# Side-chain edits at the interface between a minibinder and an ArsR family regulator

The surface this binder covers is largely helical, a stretch of leucine and aromatic side chains bordered by charged residues and loops. It belongs to an ArsR family transcriptional regulator from Actinomycetes. The binder is a helical minibinder of 82 residues that meets it mainly through its first, third and fourth helices.

Target sequence: MSTSGDVTSGTTAGRSYMRPVEMPEPSPDAELDRLFHALSDATRRAMVERLAQGAASVSALAAPFPMSMPAVVQHLAVLERAGVVASQKVGRVRTYRLTPDGTLTARTWLDRHRLHAERALDRLSQHGHRD

Starting binder sequence: SKREKIEAFWKRGEAAKNSPKARDYARERLREAEEQAKASKHPRVFQRYIDQVRNFLKKIKSKELLEILIDVLLALMIIILQ

The two are predicted to dock like this:
Amino acid sequence: MSTSGDVTSGTTAGRSYMRPVEMPEPSPDAELDRLFHALSDATRRAMVERLAQGAASVSALAAPFPMSMPAVVQHLAVLERAGVVASQKVGRVRTYRLTPDGTLTARTWLDRHRLHAERALDRLSQHGHRD
Amino acid sequence: SKREKIEAFWKRGEAAKNSPKARDYARERLREAEEQAKASKHPRVFQRYIDQVRNFLKKIKSKELLEILIDVLLALMIIILQ
């Protein structure tokens, strides 16, 4: 019984690491990647715009979107993991709101990496800027 | 002094977020970021993020989301220059 491990690859058989689907390049910073991923979806951006008008329950957030409740919950989980929104239970109702400040992943990242931030700021100053 | 530079950087970002010119500030920082990305360690990844920020600016209506975007953009600029 012979086993065929060779398929489409243009190299030697059996140990191909060919990727039939385009893979994203590795991210240099996982926290920043989560933020960009969270904001890359039009539905999630619309949810953030709605929450900018005020906090809302999951069911209130779901009302204007043509999708299932589990799909809404998934979107909110992505936003919450990225630190864009926060939730709190009051009784049986989970309410979401925009994260006000101090918890944004990008800001927290800069606080933790101060030496690298200082060097980057020096380079930005060398390029001259206008406000 | 280095601590003061980081604080000044964030202070300028806070001032820009509260200004009626916050979108112009973001566009100028985005132009700067694009120039730096070309010479970075990950030029294609950073260009993708830059394109996403540009698209966000076109679609964002609220002040709060614009403030988040400016914070993301400032963090991206720091990461590009690492």

All structures here are computed, and the effect of each edit is likewise predicted rather than measured. Each mutant is made from, and compared with, the current lead, the best design up to that point.

## V72I

When V72I is applied, the binder's hold on the target is predicted to strengthen. Valine at this helix 4 position rests against target F36. Isoleucine keeps that contact and also reaches target L35, so its extra carbon probably fills nonpolar space. Elsewhere, binder V45 gains a backbone hydrogen bond with target E25, and binder V45 and Y49 meet target P28. This mutant becomes the current lead.

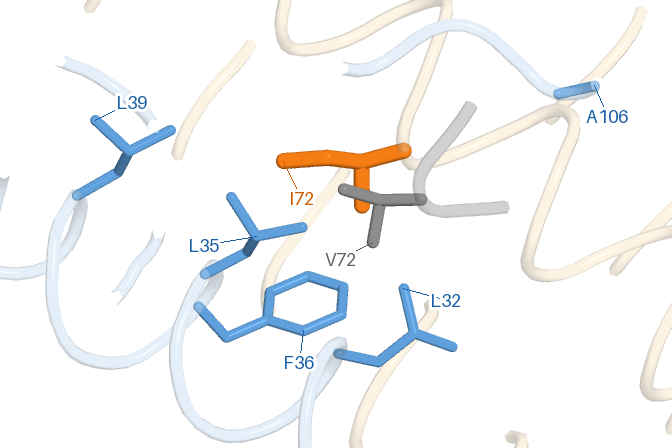
V72I, with the old side chain in gray, the new one in orange, and target residues including L32, L35 and F36 in blue. Here and below, any dashes link polar atoms that lie close in one sampled model; only those that persist from model to model count as bonds in the text.

## W10S

The binding outlook for W10S is likely negative. In the current lead, this helix 1 tryptophan lies against target A106. Serine instead touches target R107 and hydrogen bonds to its backbone, while binder R44 and V45 lose their links to target E25. A small polar group seems a poor exchange for the broad indole ring, and tryptophan stays.

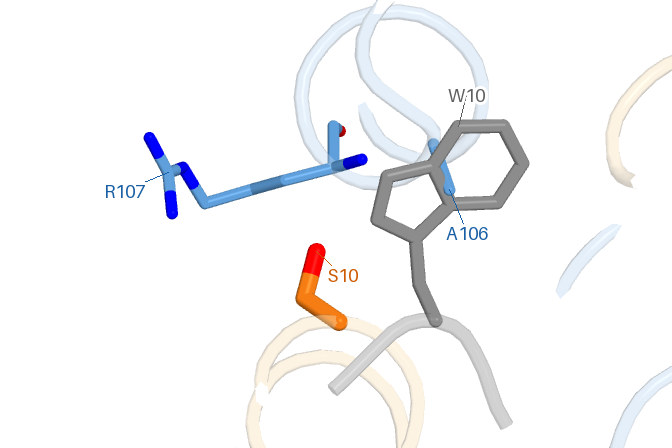
W10S beside target A106 and R107, with the old binder laid onto the new pose.

## D71V

If D71V were made, binding would probably be severely compromised. The aspartate, on helix 4, sits against target L104, and the mutant cannot be placed reliably on the target. Valine might seem a natural partner for leucine, and the contacts do not explain the result. The edit is dropped.

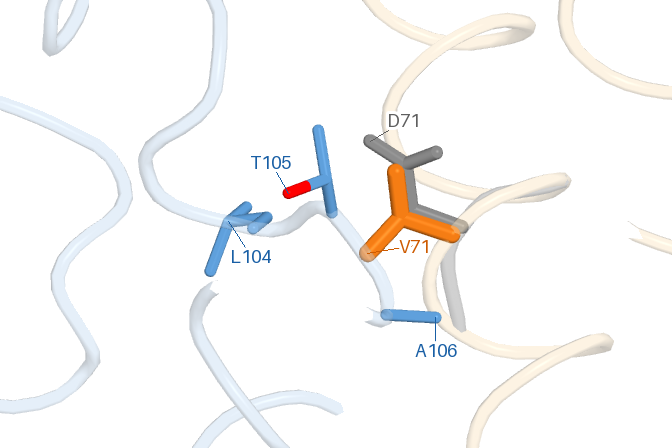
D71V laid onto the earlier pose, near target L104, T105 and A106.

## W10I and L76K

What W10I and L76K do to predicted binding is weaken it greatly. Binder W10 touches target A106 and binder L76, on helix 4, touches target L32, but the mutant has no dependable bound arrangement. Lysine would bring a charge against a leucine, and isoleucine removes an aromatic face. Either could be responsible, and neither is kept.

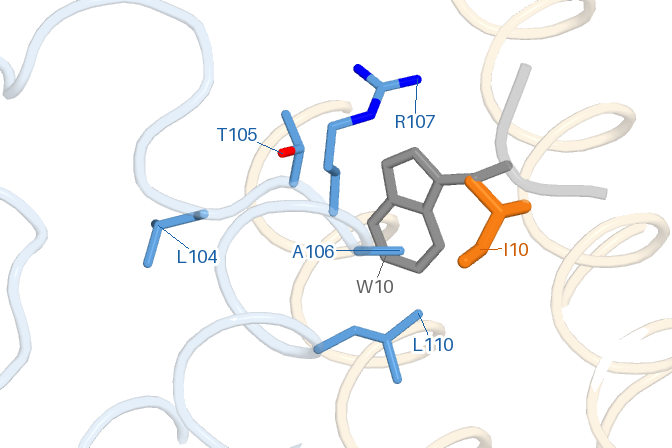
W10I laid onto the earlier pose, near target A106, R107 and L110.

## F56L

F56L registers as probably much tighter than the current lead. Phenylalanine on helix 3 contacts target F36, L39 and S40, whereas leucine keeps the hydrophobic partners and lets go of the serine. Binder Y49 gains a hydrogen bond to the backbone of target D29, although binder R44 and V45 part from target E25. The smaller side chain may let the helix seat more comfortably. F56L joins V72I in the current lead.

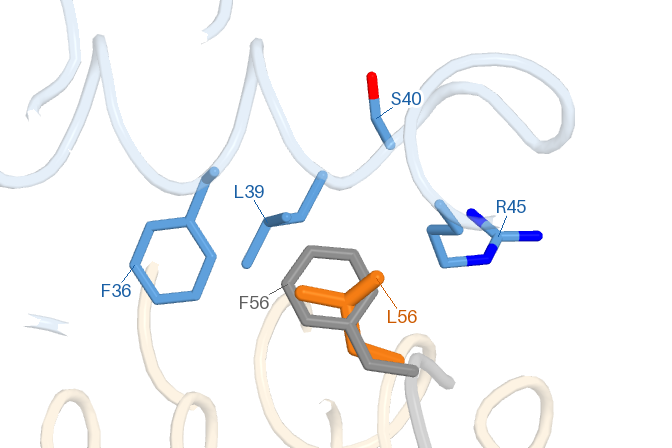
F56L among target F36, L39, S40 and R45.

## S62R and A75D

When S62R and A75D are applied, binding is expected to weaken sharply. Binder S62, in a loop, hydrogen bonds to target E49, and binder A75, on helix 4, only grazes target A106. No convincing complex emerges for the mutant. Arginine could in principle pair with the glutamate but may crowd the loop, while aspartate brings charge toward a largely nonpolar surface. Their effects cannot be separated here, and both are discarded.

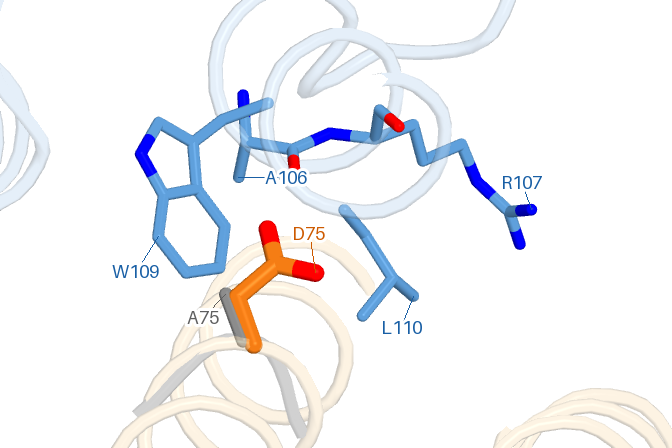
A75D laid onto the earlier pose, near target A106, W109 and L110.

## L65V

For L65V, the binding outlook is likely neutral. Leucine near the start of helix 4 lies against target R45, V48 and E49. The shorter valine retains R45 and V48, and elsewhere binder I79 loses touch with target P28. The remaining nonpolar contact appears sufficient, but with no predicted gain the current lead keeps leucine.

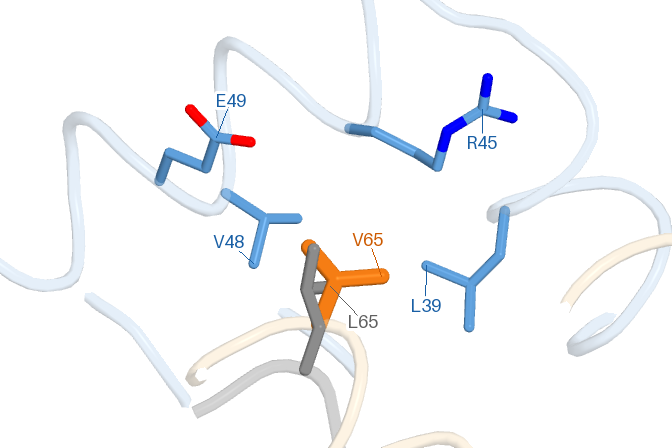
L65V with target L39, R45, V48 and E49.

## I72M and A75M

If I72M and A75M were made together, binding would probably improve. On helix 4, binder M72 keeps the isoleucine's contacts with target L35 and F36 and adds L32. Binder M75, replacing an alanine that only skims target A106, reaches target E31, L32, L35 and W109. Long, flexible methionines plausibly mold to this hydrophobic patch, though neither edit can be credited alone.

Binder F46 and Y49 also settle against target P28, while hydrogen bonds from binder Y49 to target D29 and from binder S62 to target E49 disappear. Both methionines pass into the current lead.

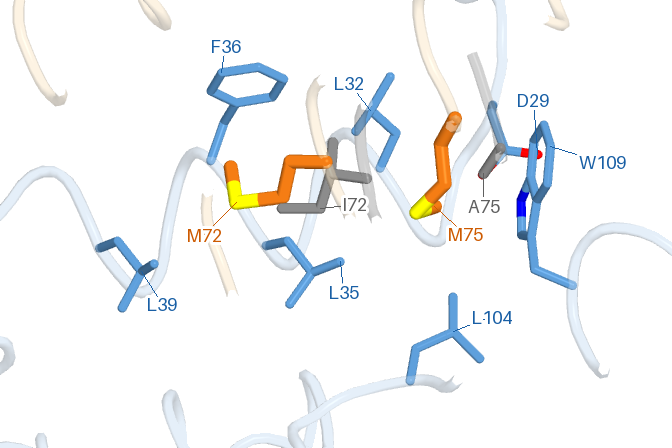
I72M and A75M with target residues including L32, L35, F36 and W109.

## M75D

The predicted effect of M75D is to weaken binding greatly. Where methionine spans target E31, L32, L35 and W109, aspartate scarcely reaches L32, and binder W10, S62 and L65 lose contacts too. This single edit isolates position 75, where a short carboxylate probably leaves nonpolar surface uncovered and is costly to strip of water. Methionine is retained.

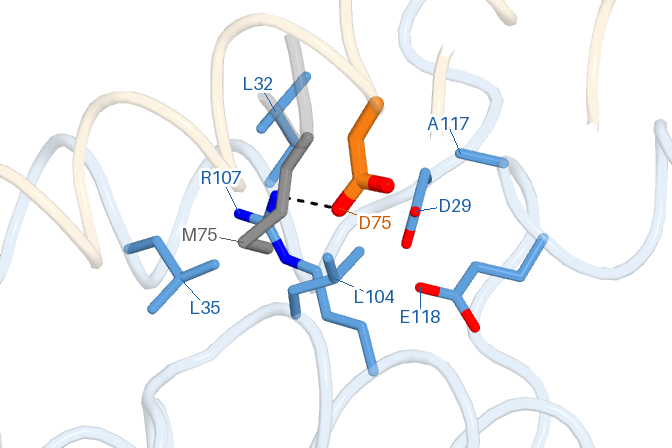
M75D with target residues including D29, L32 and L35.

## E7H

E7H is probably indistinguishable in binding from the current lead. The helix 1 glutamate forms a salt bridge with target R114, which histidine gives up for a glancing touch on target E118. Ion pairs at the edge of an interface compete with water, which may be why this one seems dispensable. The edit is not carried forward.

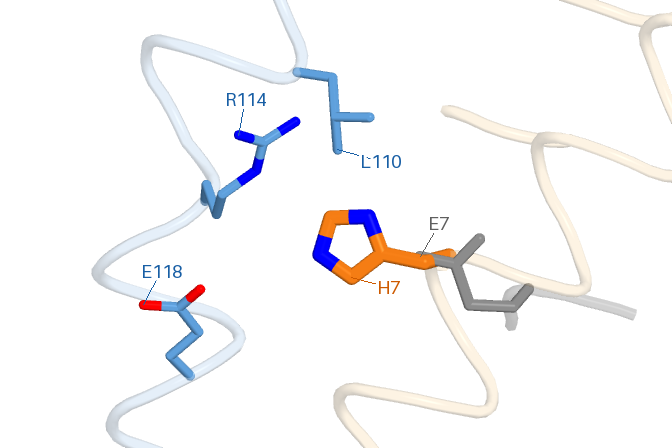
E7H near target L110, R114 and E118.

## S62A and L65F

When S62A and L65F are applied, modelled binding falls steeply. In the current lead, binder S62 touches target E49, and binder L65 nestles among target L39, R45, V48 and E49. The mutant's position on the target is left unresolved. A rigid ring may be too large for a site that accepts leucine or valine, but the loss of the serine hydroxyl could also matter. Neither edit is adopted.

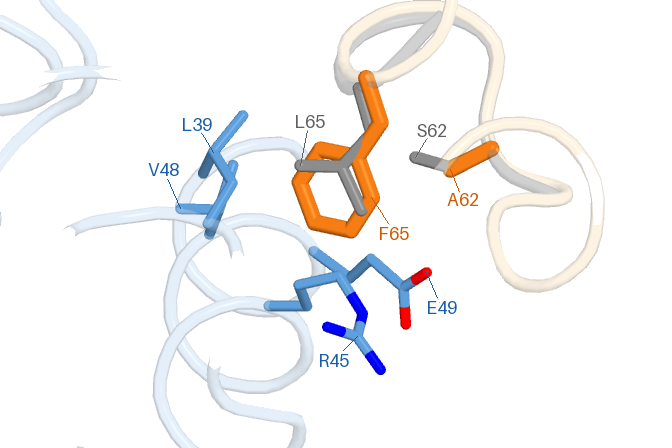
S62A and L65F laid onto the earlier pose, with target L39, R45, V48 and E49.

## E7W and L76D

The predicted binding outlook for E7W with L76D is strongly negative. Binder E7 pairs with target R114 and binder L76 leans on target L32, but the mutant yields no trustworthy pose. Since histidine is tolerated at position 7, suspicion falls on the charge at position 76, though tryptophan's bulk is not tested alone. The current lead stands.

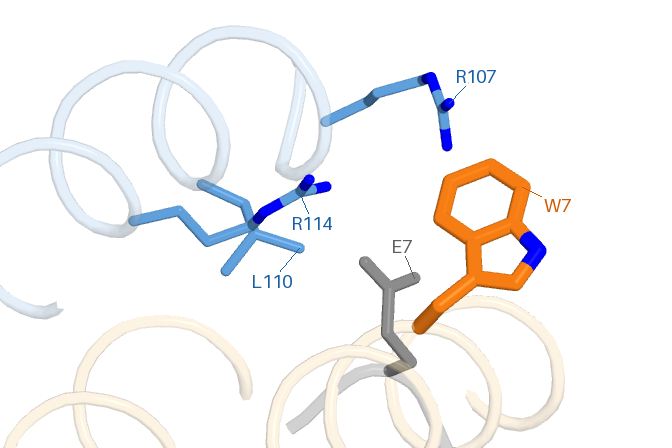
E7W laid onto the earlier pose, near target R107, L110 and R114.

## E14I

If E14I were made, binding would probably be much the same. Neither the current lead's glutamate nor the new isoleucine makes a lasting contact from this helix 1 position, although binder K17 now meets target T103. Added hydrophobicity presumably offers little without a partner surface, and glutamate remains.

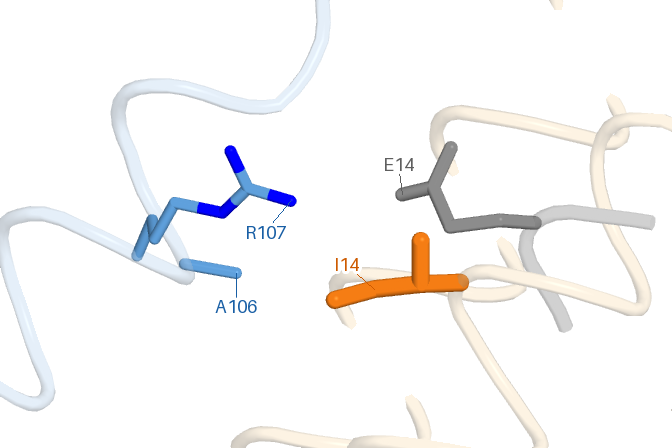
E14I near target A106 and R107.

## D71F

What D71F does to predicted binding is leave it about as it is. Aspartate only brushes target L104 and A106, while phenylalanine rests on target T103 and A106. The negative charge therefore seems unnecessary here. The earlier result with valine might reflect its β-branched shape, which suits helices poorly, but that mutant comes from a different lead. D71F is not taken up.

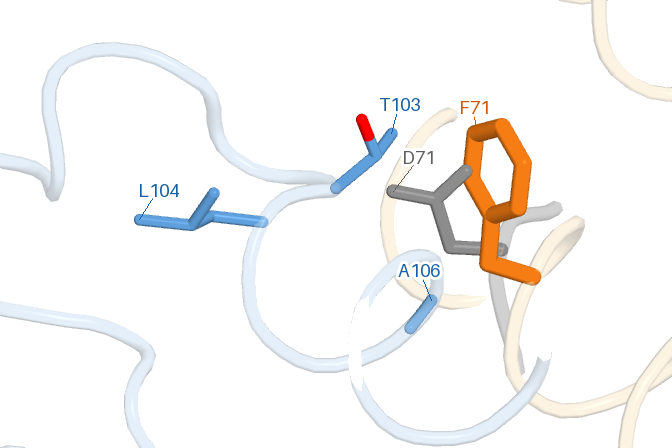
D71F with target T103, L104 and A106.

## I68N and M72F

The mutant carrying I68N and M72F is probably far looser than the current lead. On helix 4, binder I68 covers target L39, and binder M72 covers target L32, L35 and F36. No reliable placement is found after the edits. Asparagine would set a polar amide against leucine, and phenylalanine may be too rigid for the methionine's space. The cause could be either or both, and the pair is set aside.

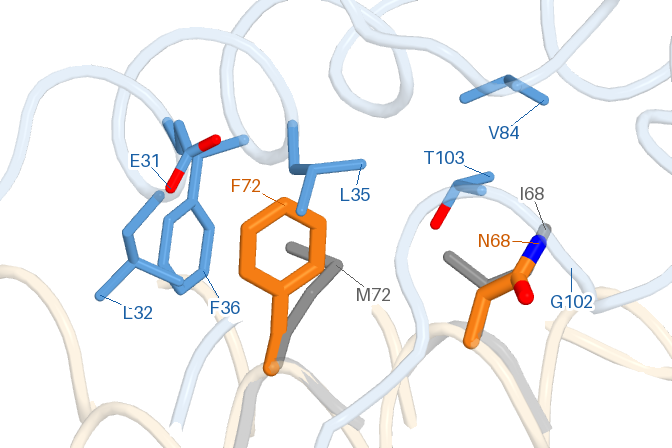
I68N and M72F laid onto the earlier pose, with target residues including L32, L35 and F36.

## H42F and I78K

When H42F and I78K are applied, binding is expected to weaken. Binder loop position 42 touches target P26 with either ring. On helix 4, isoleucine contacts target W109, while lysine extends to target L110 and H113 as well and hydrogen bonds to the L110 backbone. The binder shifts on the target, and its V45 moves from target E25 to P26. Partly burying a charge may cost more than the added contacts return, though H42F could contribute. Both edits are left behind.

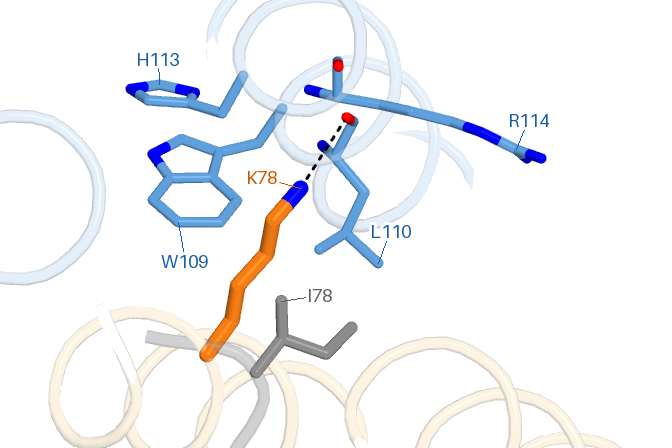
I78K with target W109, L110, H113 and R114.

## L56W and M75Y

With L56W and M75Y, the binding outlook is likely very negative. Tryptophan meets the same target residues as leucine, F36 and L39. Tyrosine keeps target L32 and W109 but trades E31 and L35 for P28 and L110, with a hydrogen bond to the P28 backbone. Binder V45, F46 and K59 all lose contacts, which suggests that one or both rings disturb the fit. The current lead is unchanged.

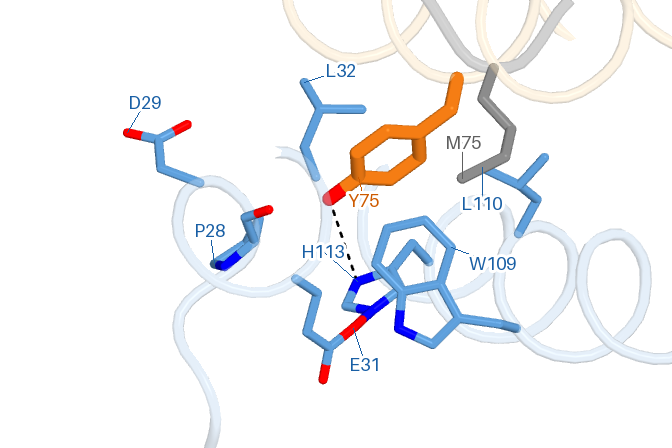
M75Y with target residues including P28, L32, W109 and L110.

## K59W

If K59W were made, binding would probably be compromised. The helix 3 lysine lies along target R45 despite their like charges, whereas tryptophan finds no stable partner. Binder K61 and S62 gain hydrogen bonds to target E49, but binder F46, Y49 and L56 lose their packing against target P28, D33 and F36, respectively. Loosening along helix 3 apparently outweighs any relief from repulsion, so lysine stays.

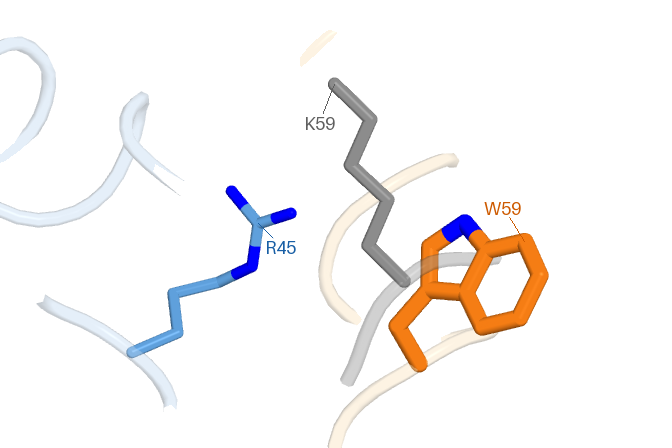
K59W beside target R45.

## F56L, V72M and A75M together

The best design overall is the mutant produced by I72M and A75M. It differs from the start by F56L, V72M (by way of isoleucine) and A75M, and is predicted to bind far better, with a confidently modelled interface.

Final binder sequence: SKREKIEAFWKRGEAAKNSPKARDYARERLREAEEQAKASKHPRVFQRYIDQVRNLLKKIKSKELLEILIDMLLMLMIIILQ

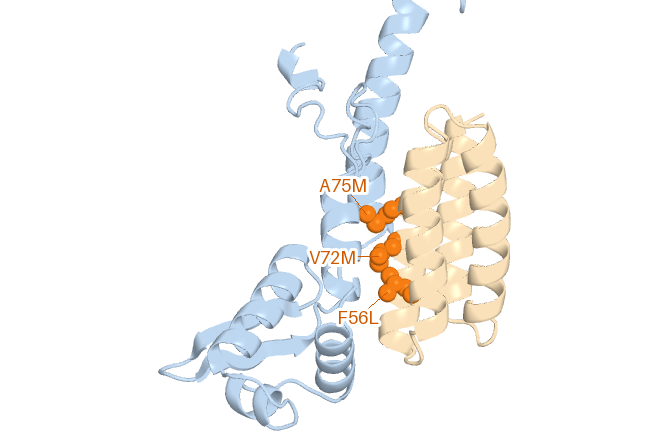
The whole final complex, with the target in pale blue, the binder in pale orange, and the side chains changed by F56L, V72M and A75M as orange spheres.

## What this target wants from a binder

The predictions favor adaptable nonpolar side chains over the patch formed by target L32, L35, F36, L39 and W109. That means leucine in preference to an aromatic ring at binder position 56, and methionines at 72 and 75. Binder I68, L76 and I78 surround this core, and mutants that make them polar or charged all fare worse, although each also carries another edit.

Around the core, the predictions favor keeping binder W10 against the target helix bearing A106, binder K59 alongside target R45, and a modest aliphatic residue, leucine or valine, at binder position 65. Binder positions 7 and 14 tolerate the single edits tried, and position 71 accepts phenylalanine but, in an earlier lead, not valine.

The clearest thing to avoid is charge facing the hydrophobic patch, above all aspartate at binder position 75. Large rings at binder positions 56, 65, 72 and 75 also warrant caution, though only position 56 is tested in isolation. On this surface, predicted binding appears to follow a comfortable hydrophobic fit more closely than added hydrogen bonds or salt bridges.